# Supplementary Note: Stepwise Residue Replacement in a Minibinder Against a Bacterial Helix-Turn-Helix Protein

The target is a helix-turn-helix domain-containing protein from Paenibacillus.

Target sequence: MEREQKFGRAFAILNVMASRVFEKGKPLPAWTSLSRLGQKPMDTLVRAHNDVMQYAHKFGAHELMLMDMLDEIVGEMEESEYNNDPLAARYLHPFHAQQHALDGIMSVEEAAELWGLAPGTVKNYCLSGKVLARKIGRDWAIEKNQPNPRQK

Starting binder sequence: MTPEELFSSARRILAENPDDEEAKKILKILRKFNRFVRRIRRRRRGGGDDDDDDFFDSFFFARESIFVRLFLRYRRRR

Backbone model:
């Protein structure tokens, strides 16, 4: 995975976290502007993470899943990729692709609510393969586009 | 008291409530936050910039502040 792809995906994850936890009606931090994300990408990554973490009291299973997805990407970065060299504009492709893909997944808690099941039951279905899901760290990313496992 | 001592004390108190879903969530958040910090520290060595001290101080302050607020909120509800 190229450096631009890693940063683009990481920023998309943080942007989705921000959209879920930031207070409505307040000014957005400058890094939420796409025109600025690529200029000092290492500094921007840390500032964005810190800004989102100010709202950690609002985190649920979905935000924990997103943190594990972010950690997976950051863990794959090479030491030489962690600098402020500007990103080439092609980083926007993986940014938008990742942001779009995140609309198609849900957390264990969200699936439980959607399907009328206990969260423990949903987690067991993830473990057994009864539902389409991917384990990410200690969390599950569950595909939204699948039938209720209890019905049909 | 150092931030590390504060984290250790609070982590111990939260871990003494293994069936408490809120305590478990706070510990998960802290674990993931610390992992992110460790990865960033290990990987910034090649970036040599005067802003590194400000970046580090900001990161440290945010972590301490976030955890203290989460822990104090947890304690107030118990």
């Amino acid at each position: 995975m190229e450096r631009e792809q890693k940063f683009g995906r990481a920023f998309a994850i943080l942007n989705v976290m921000a959209s879920r936890v930031f207070e409505k009606g307040k000014p957005l931090p400058a890094w939420t502007s796409l025109s600025r994300l690529g200029q000092k990408p290492m500094d921007t990554l840390v500032r964005a993470h810190n800004d989102v973490m100010q709202y950690a009291h609002k985190f649920g299973a979905h935000e924990l899943m997103l943190m594990d997805m972010l950690d997976e990407i950051v863990g794959e970065m090479e030491e030489s990729e962690y600098n402020n060299d500007p990103l080439a504009a092609r980083y926007l492709h993986p940014f938008h692709a990742q942001q779009h893909a995140l609309d198609g997944i849900m957390s264990v808690e969200e699936a439980a609510e959607l399907w009328g099941l206990a969260p423990g039951t949903v987690k067991n279905y993830c473990l057994s393969g009864k539902v389409l899901a991917r384990k990410i760290g200690r969390d599950w990313a569950i595909e939204k586009n699948q039938p209720n496992p209890r019905q049909k | 008291m150092t931030p590390e001592e504060l984290f250790s004390s609070a982590r111990r108190i939260l871990a003494e409530n293994p069936d408490d879903e809120e305590a478990k969530k706070i510990l998960k958040i802290l674990r993931k936050f610390n992992r992110f910090v460790r990865r960033i520290r290990r990987r910034r060595r090649g970036g040599g910039d005067d802003d590194d001290d400000d970046f580090f101080d900001s990161f440290f302050f945010a972590r301490e502040s976030i955890f203290v607020r989460l822990f104090l909120r947890y304690r107030r509800r118990r």

The structures described here are computed models, and whether each replacement strengthens, weakens or preserves binding is likewise a computational judgment, not a measurement.

## Step 1: F36A and I40N

The starting design is the first template. Both replacements fall in binder helix 2. F36 packs against target H49, L70 and V74, and I40 against target M42 and Y82. The F36A/I40N variant shows far poorer predicted binding, so the template is kept. The model of the variant is too uncertain for its contacts to be read. A likely reason is that alanine is too small, and asparagine too polar, to replace large apolar side chains at these places.

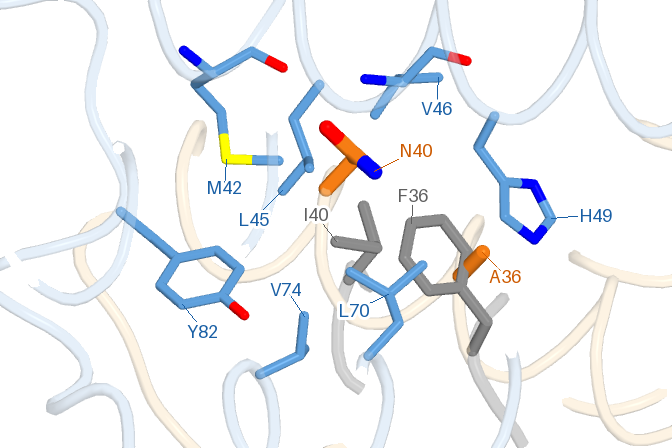
Close-up of F36A and I40N, with the old side chains in gray, the new ones in orange and target residues including H49, V74 and Y82 in blue; the variant is laid onto the earlier design's pose. Each close-up shows one of several predicted models, with close polar atoms joined by dashes; some don't hold up in repeat predictions, and the text doesn't count them.

## Step 2: F59L and I66V

F59, in binder helix 3, packs on target V46 and N50. I66, in helix 4, packs on target M53 and Q54. With F59L and I66V installed, the binder is expected to prove roughly equivalent, and the template stays as it was. L59 still meets V46 but not N50, V66 keeps both of its neighbors, and the unchanged F36 loses L70 and V74. Both replacements swap one apolar side chain for a smaller one, which probably explains why so little changes.

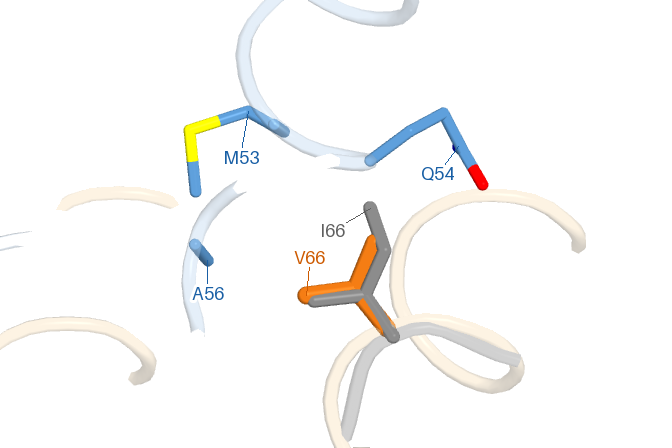
Close-up of I66V beside target residues M53, Q54 and A56.

## Step 3: F36Y, F55N and F59Y

Three phenylalanines are replaced together. In helix 2, F36 lies against target H49, L70 and V74; in helix 3, F55 touches target V46, and F59 touches V46 and N50. It seems that this trio, when placed in the template, is strongly unfavorable to predicted binding, and it is not carried forward. No trustworthy set of new contacts emerges from the model. All three replacements bring polar groups to largely apolar contacts, a plausible cause, though the step cannot say which of them matters most.

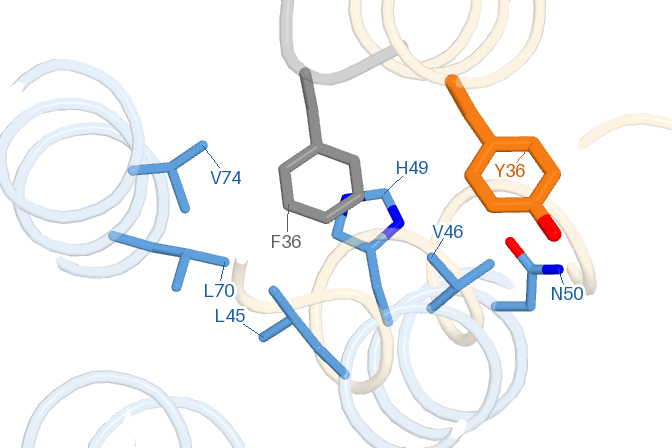
Close-up of F36Y near target residues H49, L70 and V74, with the variant laid onto the earlier design's pose.

## Step 4: K32S, R43L and R69D

K32, in helix 2, packs on target L64, M67 and D68 and forms salt bridges with D68 and D139. R43, near the end of the same helix, hydrogen-bonds to the backbone of target G75 and M77 and packs on Y82. R69, in helix 4, hydrogen-bonds to target Q54. The K32S/R43L/R69D variant shows better predicted binding and becomes the new template, with all three replacements carried forward. S32 keeps only M67, and D69 has just a slight contact with H57. L43, however, packs on M77, E78 and Y82, while R39 gains a hydrogen bond to the backbone of D71 and R44 now packs on Y82. An apolar leucine suits M77 and Y82, which may outweigh the lost polar contacts, but the three effects are not separated.

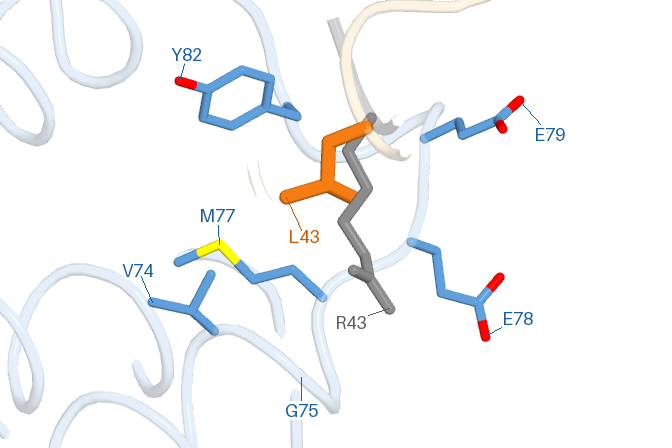
Close-up of R43L near target residues M77, E78 and Y82.

## Step 5: F36S, L43Y and F55R

In the current template, F36 packs on target H49 and V74, L43 on M77, E78 and Y82, and F55 on D43, V46 and R47. With F36S, L43Y and F55R installed, the binder is predicted to prove far inferior, and the template is retained. S36 has only marginal contact with H49 and D71. Y43 stays on Y82 but trades M77 and E78 for M42 and N83, and R55 sits near the like-charged R47. K28 gains salt bridges with D68 and D139, evidently without compensating. The small, polar serine is a probable contributor, since it cannot fill the space of a phenylalanine.

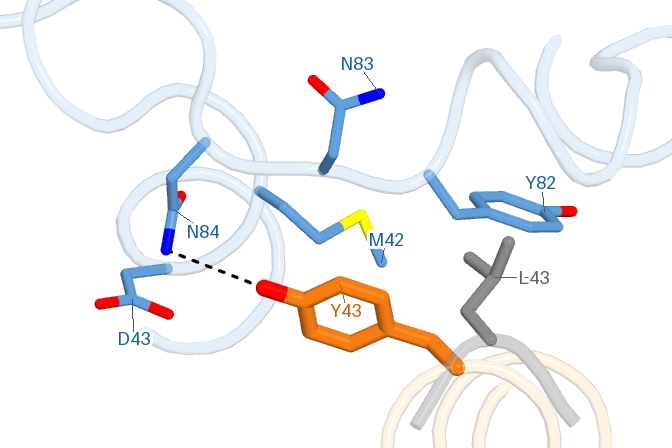
Close-up of L43Y near target residues M42, Y82 and N83, with the old binder laid onto the new pose.

## Step 6: A62N and I66V

Both positions are in helix 4. A62 makes only faint contact with target N50 and Q54, while I66 packs on M53 and Q54. It seems that A62N with I66V, when placed in the template, is inconsequential for predicted binding; neither is adopted. N62 hydrogen-bonds to N50 and Q54, and V66 keeps M53 but loses Q54. Asparagine is a natural partner for these polar target residues, yet the added hydrogen bonds bring no clear predicted gain here.

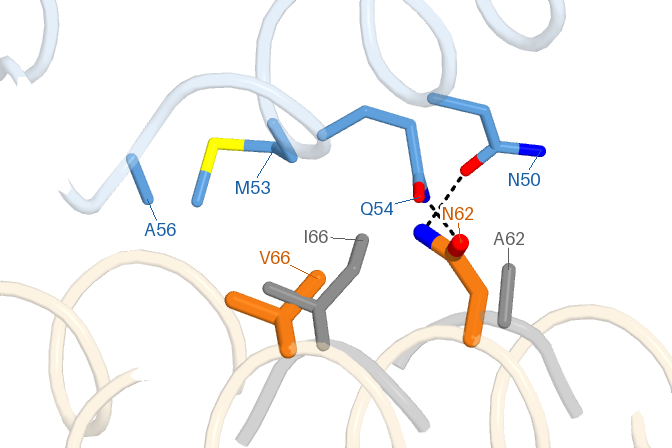
Close-up of A62N and I66V near target residues N50, M53 and Q54.

## Step 7: K25E, R39P and R73Y

K25, in helix 2, hydrogen-bonds to the backbone of target F59. R39, also in helix 2, forms a salt bridge with target D71 and packs on D71, V74 and G75. R73, in helix 4, packs on H57. The K25E/R39P/R73Y variant shows far poorer predicted binding, and the template does not change. Its contacts cannot be read with confidence. Proline carries no charge to pair with D71 and is poorly tolerated inside helices, so R39P is a reasonable suspect, though not an isolated one.

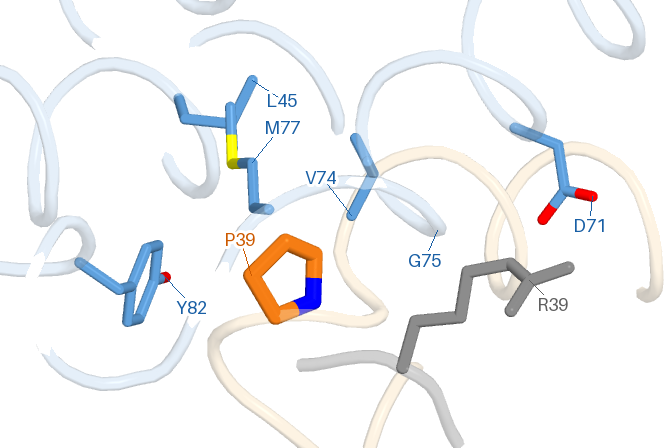
Close-up of R39P near target residues D71, V74 and G75, with the variant laid onto the earlier design's pose.

## Step 8: F36M, F56W and F59P

F36 packs on target H49 and V74, and F59 on V46 and N50; F56, in helix 3, has no lasting target contact. With F36M, F56W and F59P installed, the binder is expected to prove inferior, and the template stands. M36 actually touches more of the target, reaching L70 and D71 as well as H49 and V74. W56 still has no steady partner, P59 loses V46 and N50, and I66 leaves Q54. The lost contacts at position 59 offer a possible reason.

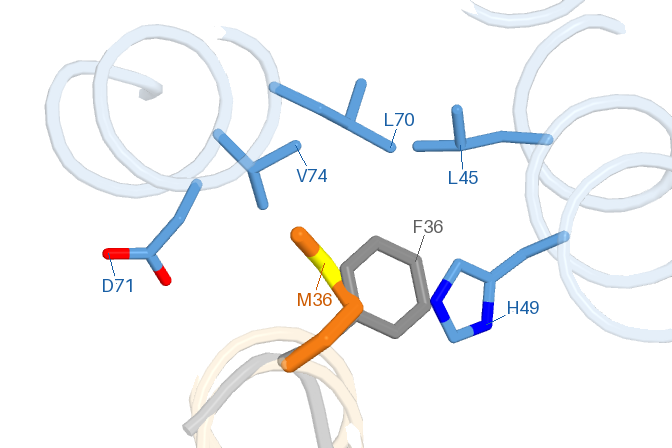
Close-up of F36M near target residues H49, L70, D71 and V74.

## Step 9: K28S, R31K and F59S

K28 and R31 are in helix 2: K28 packs on target L64, while R31 sits near the like-charged R138. F59 packs on target V46 and N50. It seems that these replacements, when placed in the template, are unfavorable to predicted binding, and none is kept. S28 remains on L64 and K31 remains close to R138, so that repulsion persists. S59 has no steady contact, and F55 also loses V46. Serine is probably too small and polar to stand in for the phenylalanine beside V46.

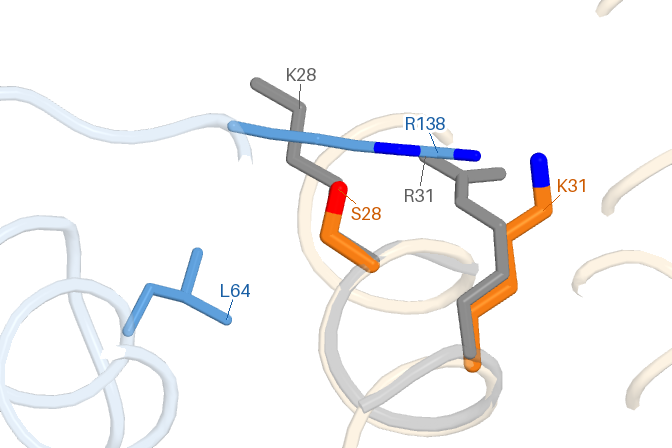
Close-up of K28S and R31K near target residues L64 and R138.

## Step 10: F36H, L43I and D52Q

F36 packs on target H49 and V74, and L43 on M77, E78 and Y82. D52, in helix 3, lies near the like-charged target D43. The F36H/L43I/D52Q variant shows poorer predicted binding, leaving the template in place. H36 keeps its neighbors, adds L70 and hydrogen-bonds to D71, while Q52 exchanges repulsion for a hydrogen bond to D43. I43, however, keeps only Y82, and both I40 and R44 lose that same tyrosine. The reduced apolar contact around Y82 may outweigh the new polar contacts.

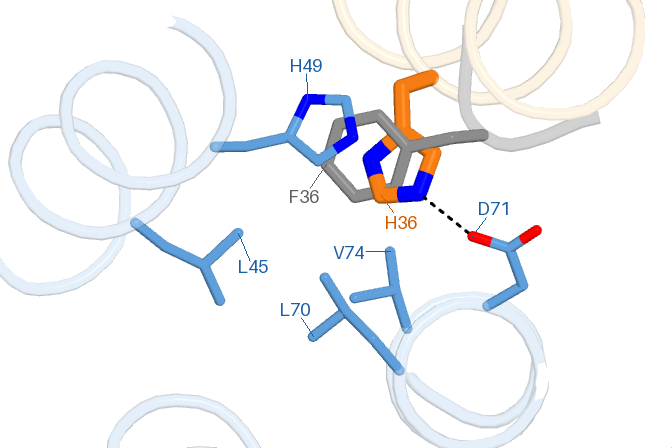
Close-up of F36H near target residues H49, L70, D71 and V74.

## Step 11: K28H, L30M and R44V

All three positions are in helix 2. K28 packs on target L64, R44 packs on Y82, and L30 has no steady target contact. With K28H, L30M and R44V installed, the binder is predicted to prove superior, and the three replacements enter the template. H28 stays on L64 and adds a hydrogen bond to D68. V44 stays on Y82, M30 still touches nothing on the target, K25 gains L64 and I29 gains A56. The new hydrogen bond and an apolar valine beside the tyrosine are both plausible contributors, but the step does not separate them.

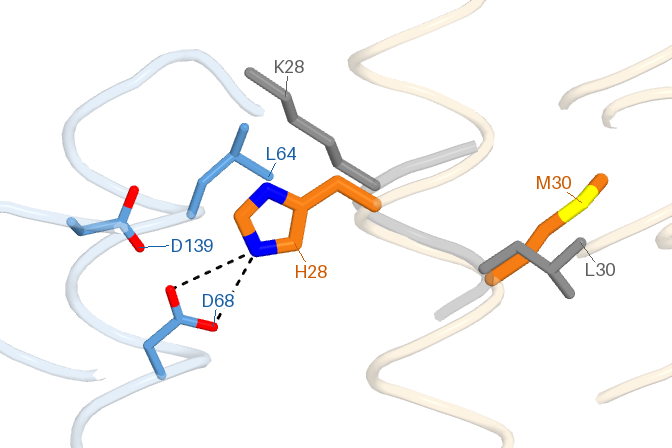
Close-up of K28H and L30M near target residues L64, D68 and D139.

## Step 12: I40E, L43F and F55D

I40 packs on target Y82, L43 on M77, E78, E79 and Y82, and F55 has only a glancing contact with D43 and V46. It seems that I40E, L43F and F55D, when placed in the template, are strongly unfavorable to predicted binding, and the template is unchanged. E40 now packs on V46, F43 loses M77 and E78, D55 has no steady contact, and V44 leaves Y82. A charged glutamate is a poor match for apolar V46, which may account for part of the loss.

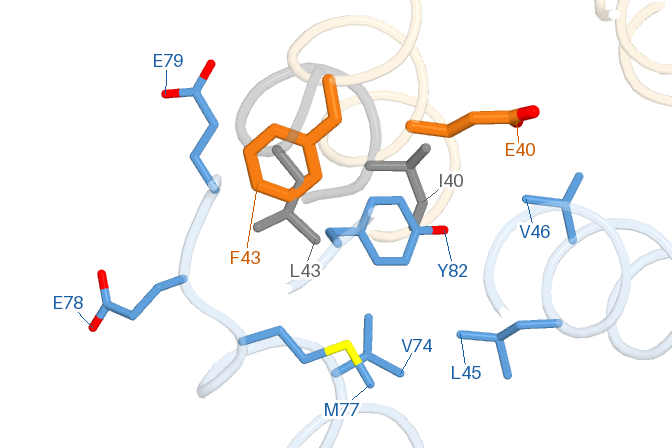
Close-up of I40E and L43F near target residues V46, M77, E79 and Y82.

## Step 13: H28R and R35P

H28 packs on target L64 and hydrogen-bonds to D68. R35, also in helix 2, packs on D71 and forms a salt bridge with it. The H28R/R35P variant shows far poorer predicted binding, so neither is retained. R28 remains on L64 and forms salt bridges with D68 and D139, whereas P35 packs on V74 and loses D71. Nearby, R39 gives up V74 and G75 for Y82 and the backbone of M77, and I40 loses Y82. Losing the positive charge opposite D71 is a likely factor.

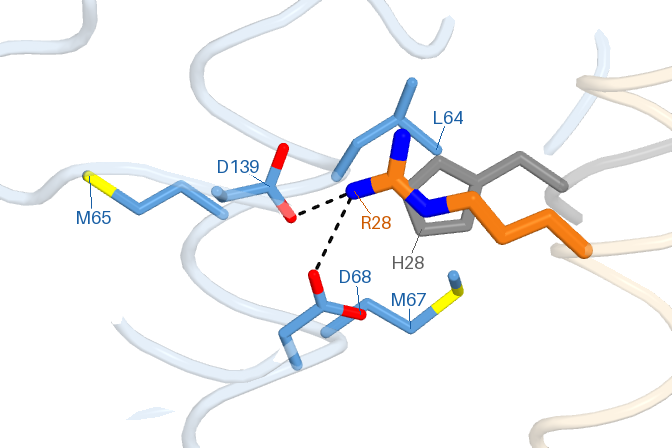
Close-up of H28R near target residues L64, D68 and D139.

## Step 14: I29L, L43R and F59E

I29, in helix 2, packs on target A56, F59, L64 and M67. L43 packs on M77, E78, E79 and Y82, and the binder's own F59 on V46. With I29L, L43R and F59E installed, the binder is expected to prove far inferior; the template is kept. L29 retains only the target's F59 and L64. R43 holds E79 and Y82 but loses M77 and E78, and V44 loses Y82. E59 stays by V46 and hydrogen-bonds to N50. Charged side chains replacing apolar ones at 43 and 59 probably cost more than they return.

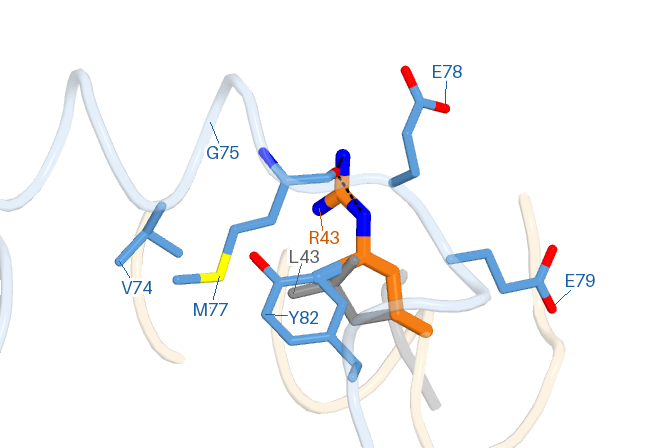
Close-up of L43R near target residues M77, E78, E79 and Y82.

## Step 15: A23G, H28R and I66V

A23, in helix 2, has no steady target contact. H28 packs on target L64 and hydrogen-bonds to D68, and I66 packs on M53 and Q54. It seems that this set, when placed in the template, is inconsequential for predicted binding, and it is not adopted. G23 still makes no contact and V66 keeps both neighbors. R28 stays on L64, hydrogen-bonds to its backbone, and forms salt bridges with D68 and D139. Histidine and arginine can both pair with acidic D68, which fits the similar result.

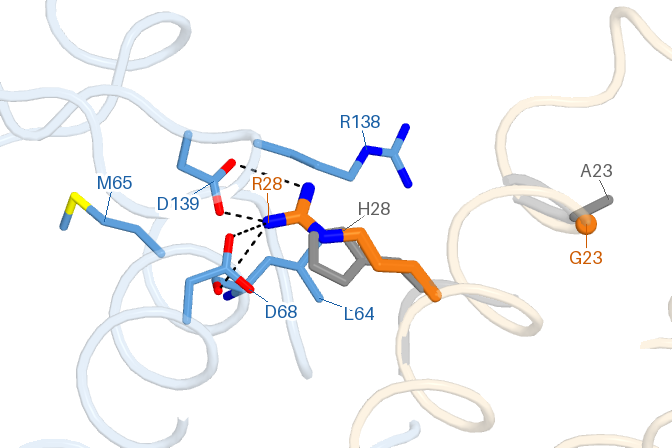
Close-up of A23G and H28R near target residues L64, D68 and D139.

## Step 16: F33D, R39E and F59Q

F33, in helix 2, packs on target H49 and M53. R39 forms a salt bridge with D71 and packs on D71, V74 and G75, and the binder's F59 packs on V46. The F33D/R39E/F59Q variant shows far poorer predicted binding, and the template remains. D33 keeps M53 but not H49. E39 keeps V74 and G75 but loses D71. Q59 stays on V46 and hydrogen-bonds to N50 through its backbone, while I29 loses A56. Reversing the charge at 39 replaces attraction to D71 with likely repulsion.

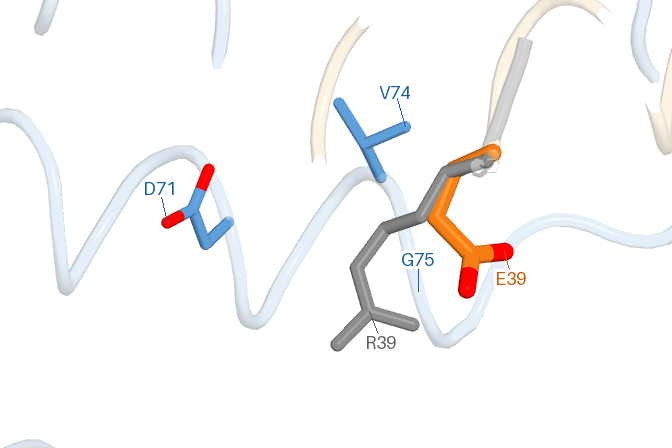
Close-up of R39E near target residues D71, V74 and G75.

## Step 17: I29M and F59W

I29 packs on target A56, F59, L64 and M67, and the binder's F59 packs on V46. With I29M and F59W installed, the binder is predicted to prove inferior, and the template is not altered. M29 loses only M67. W59 packs on V46 and N50 and hydrogen-bonds to N50, F36 gains L70 and I40 gains V74, while I66 loses Q54. These contacts do not explain the decline.

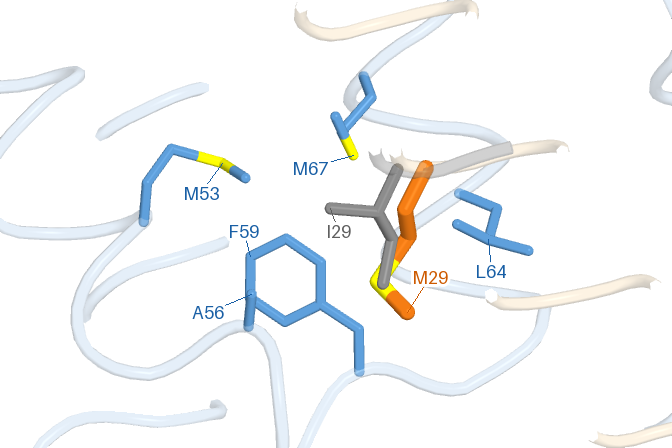
Close-up of I29M near target residues A56, F59, L64 and M67.

## Step 18: A62N and I66V

This pair returns in a template that now carries H28, M30 and V44. A62 packs on target N50, and I66 on M53 and Q54. It seems that A62N with I66V, when placed in this template, is favorable to predicted binding, and both are carried forward. N62 packs on N50 and exchanges hydrogen bonds with it through both side chain and backbone. V66 keeps M53 but loses Q54, and I29 loses A56. Polar pairing with N50 is a plausible benefit, although the contacts do not show why the same pair was neutral before.

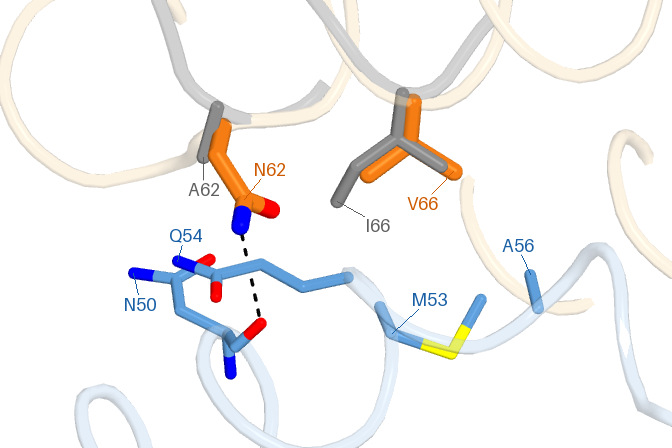
Close-up of A62N and I66V near target residues N50, M53 and Q54.

## Step 19: F33W and L43K

F33 packs on target H49 and M53, and L43 on M77, E78 and Y82. The F33W/L43K variant shows far poorer predicted binding, and the template holds. W33 keeps both neighbors. K43 packs on E79 and Y82 but loses M77 and E78, V44 leaves Y82, and F60 loses its backbone hydrogen bond to N50. Charged lysine is probably a weaker match than leucine for this partly apolar patch.

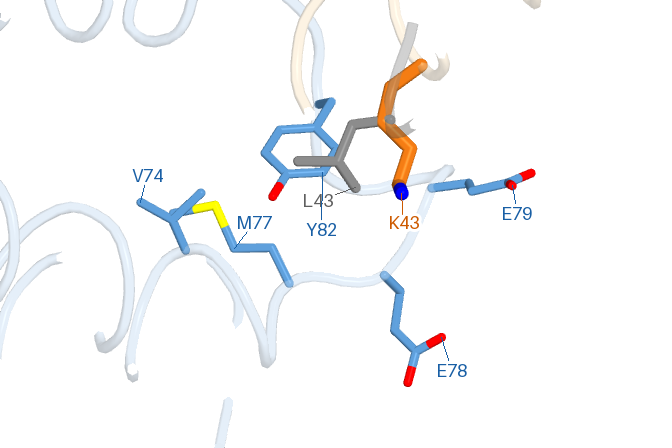
Close-up of L43K near target residues M77, E78, E79 and Y82.

## Final design

The template left after the last step is the overall best, and it is predicted to bind far better than the starting design. It carries K28H, L30M, K32S, R43L, R44V, A62N, I66V and R69D.

Final binder sequence: MTPEELFSSARRILAENPDDEEAKKILHIMRSFNRFVRRIRRLVRGGGDDDDDDFFDSFFFNRESVFVDLFLRYRRRR

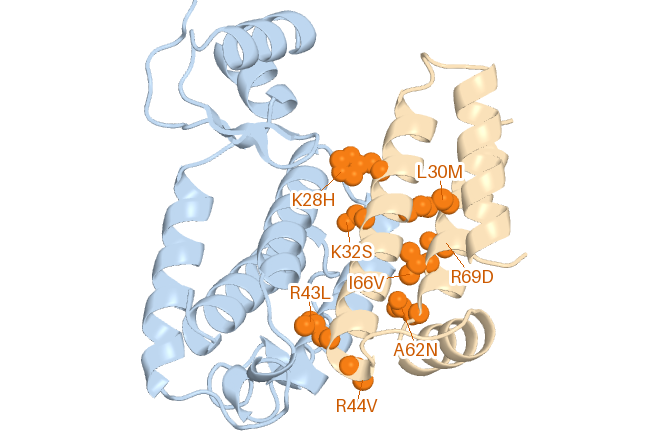
The whole final complex, with the target in pale blue, the binder in pale orange and the side chains that differ from the start as orange spheres.

## What this target wants from a binder

The predictions favor a binder whose helix 2 carries most of the interface. Position 36 favors phenylalanine against target H49 and V74: every set with a smaller, more polar or non-aromatic side chain there ranks lower, though always alongside other changes. Position 43 favors leucine. Tyrosine, isoleucine, phenylalanine, arginine and lysine all lose target M77 and E78, and every set containing one of them ranks lower. Apolar side chains at 40 and 44 suit Y82, and F33 suits H49 and M53.

Arginines at 35 and 39 answer the acidic D71; proline at either position, or glutamate at 39, is best avoided. Position 28 accepts histidine or arginine near L64 and D68. In helix 4, asparagine at 62 can pair with N50, and valine at 66 is a safe match for M53.

The evidence at position 59 is less tidy. Leucine is tolerated, while the sets with polar, charged, proline or tryptophan replacements all fall, yet F59 has no listed target contact in the final model. Most of these lessons come from combined replacements, so they are best treated as leads for single-residue tests.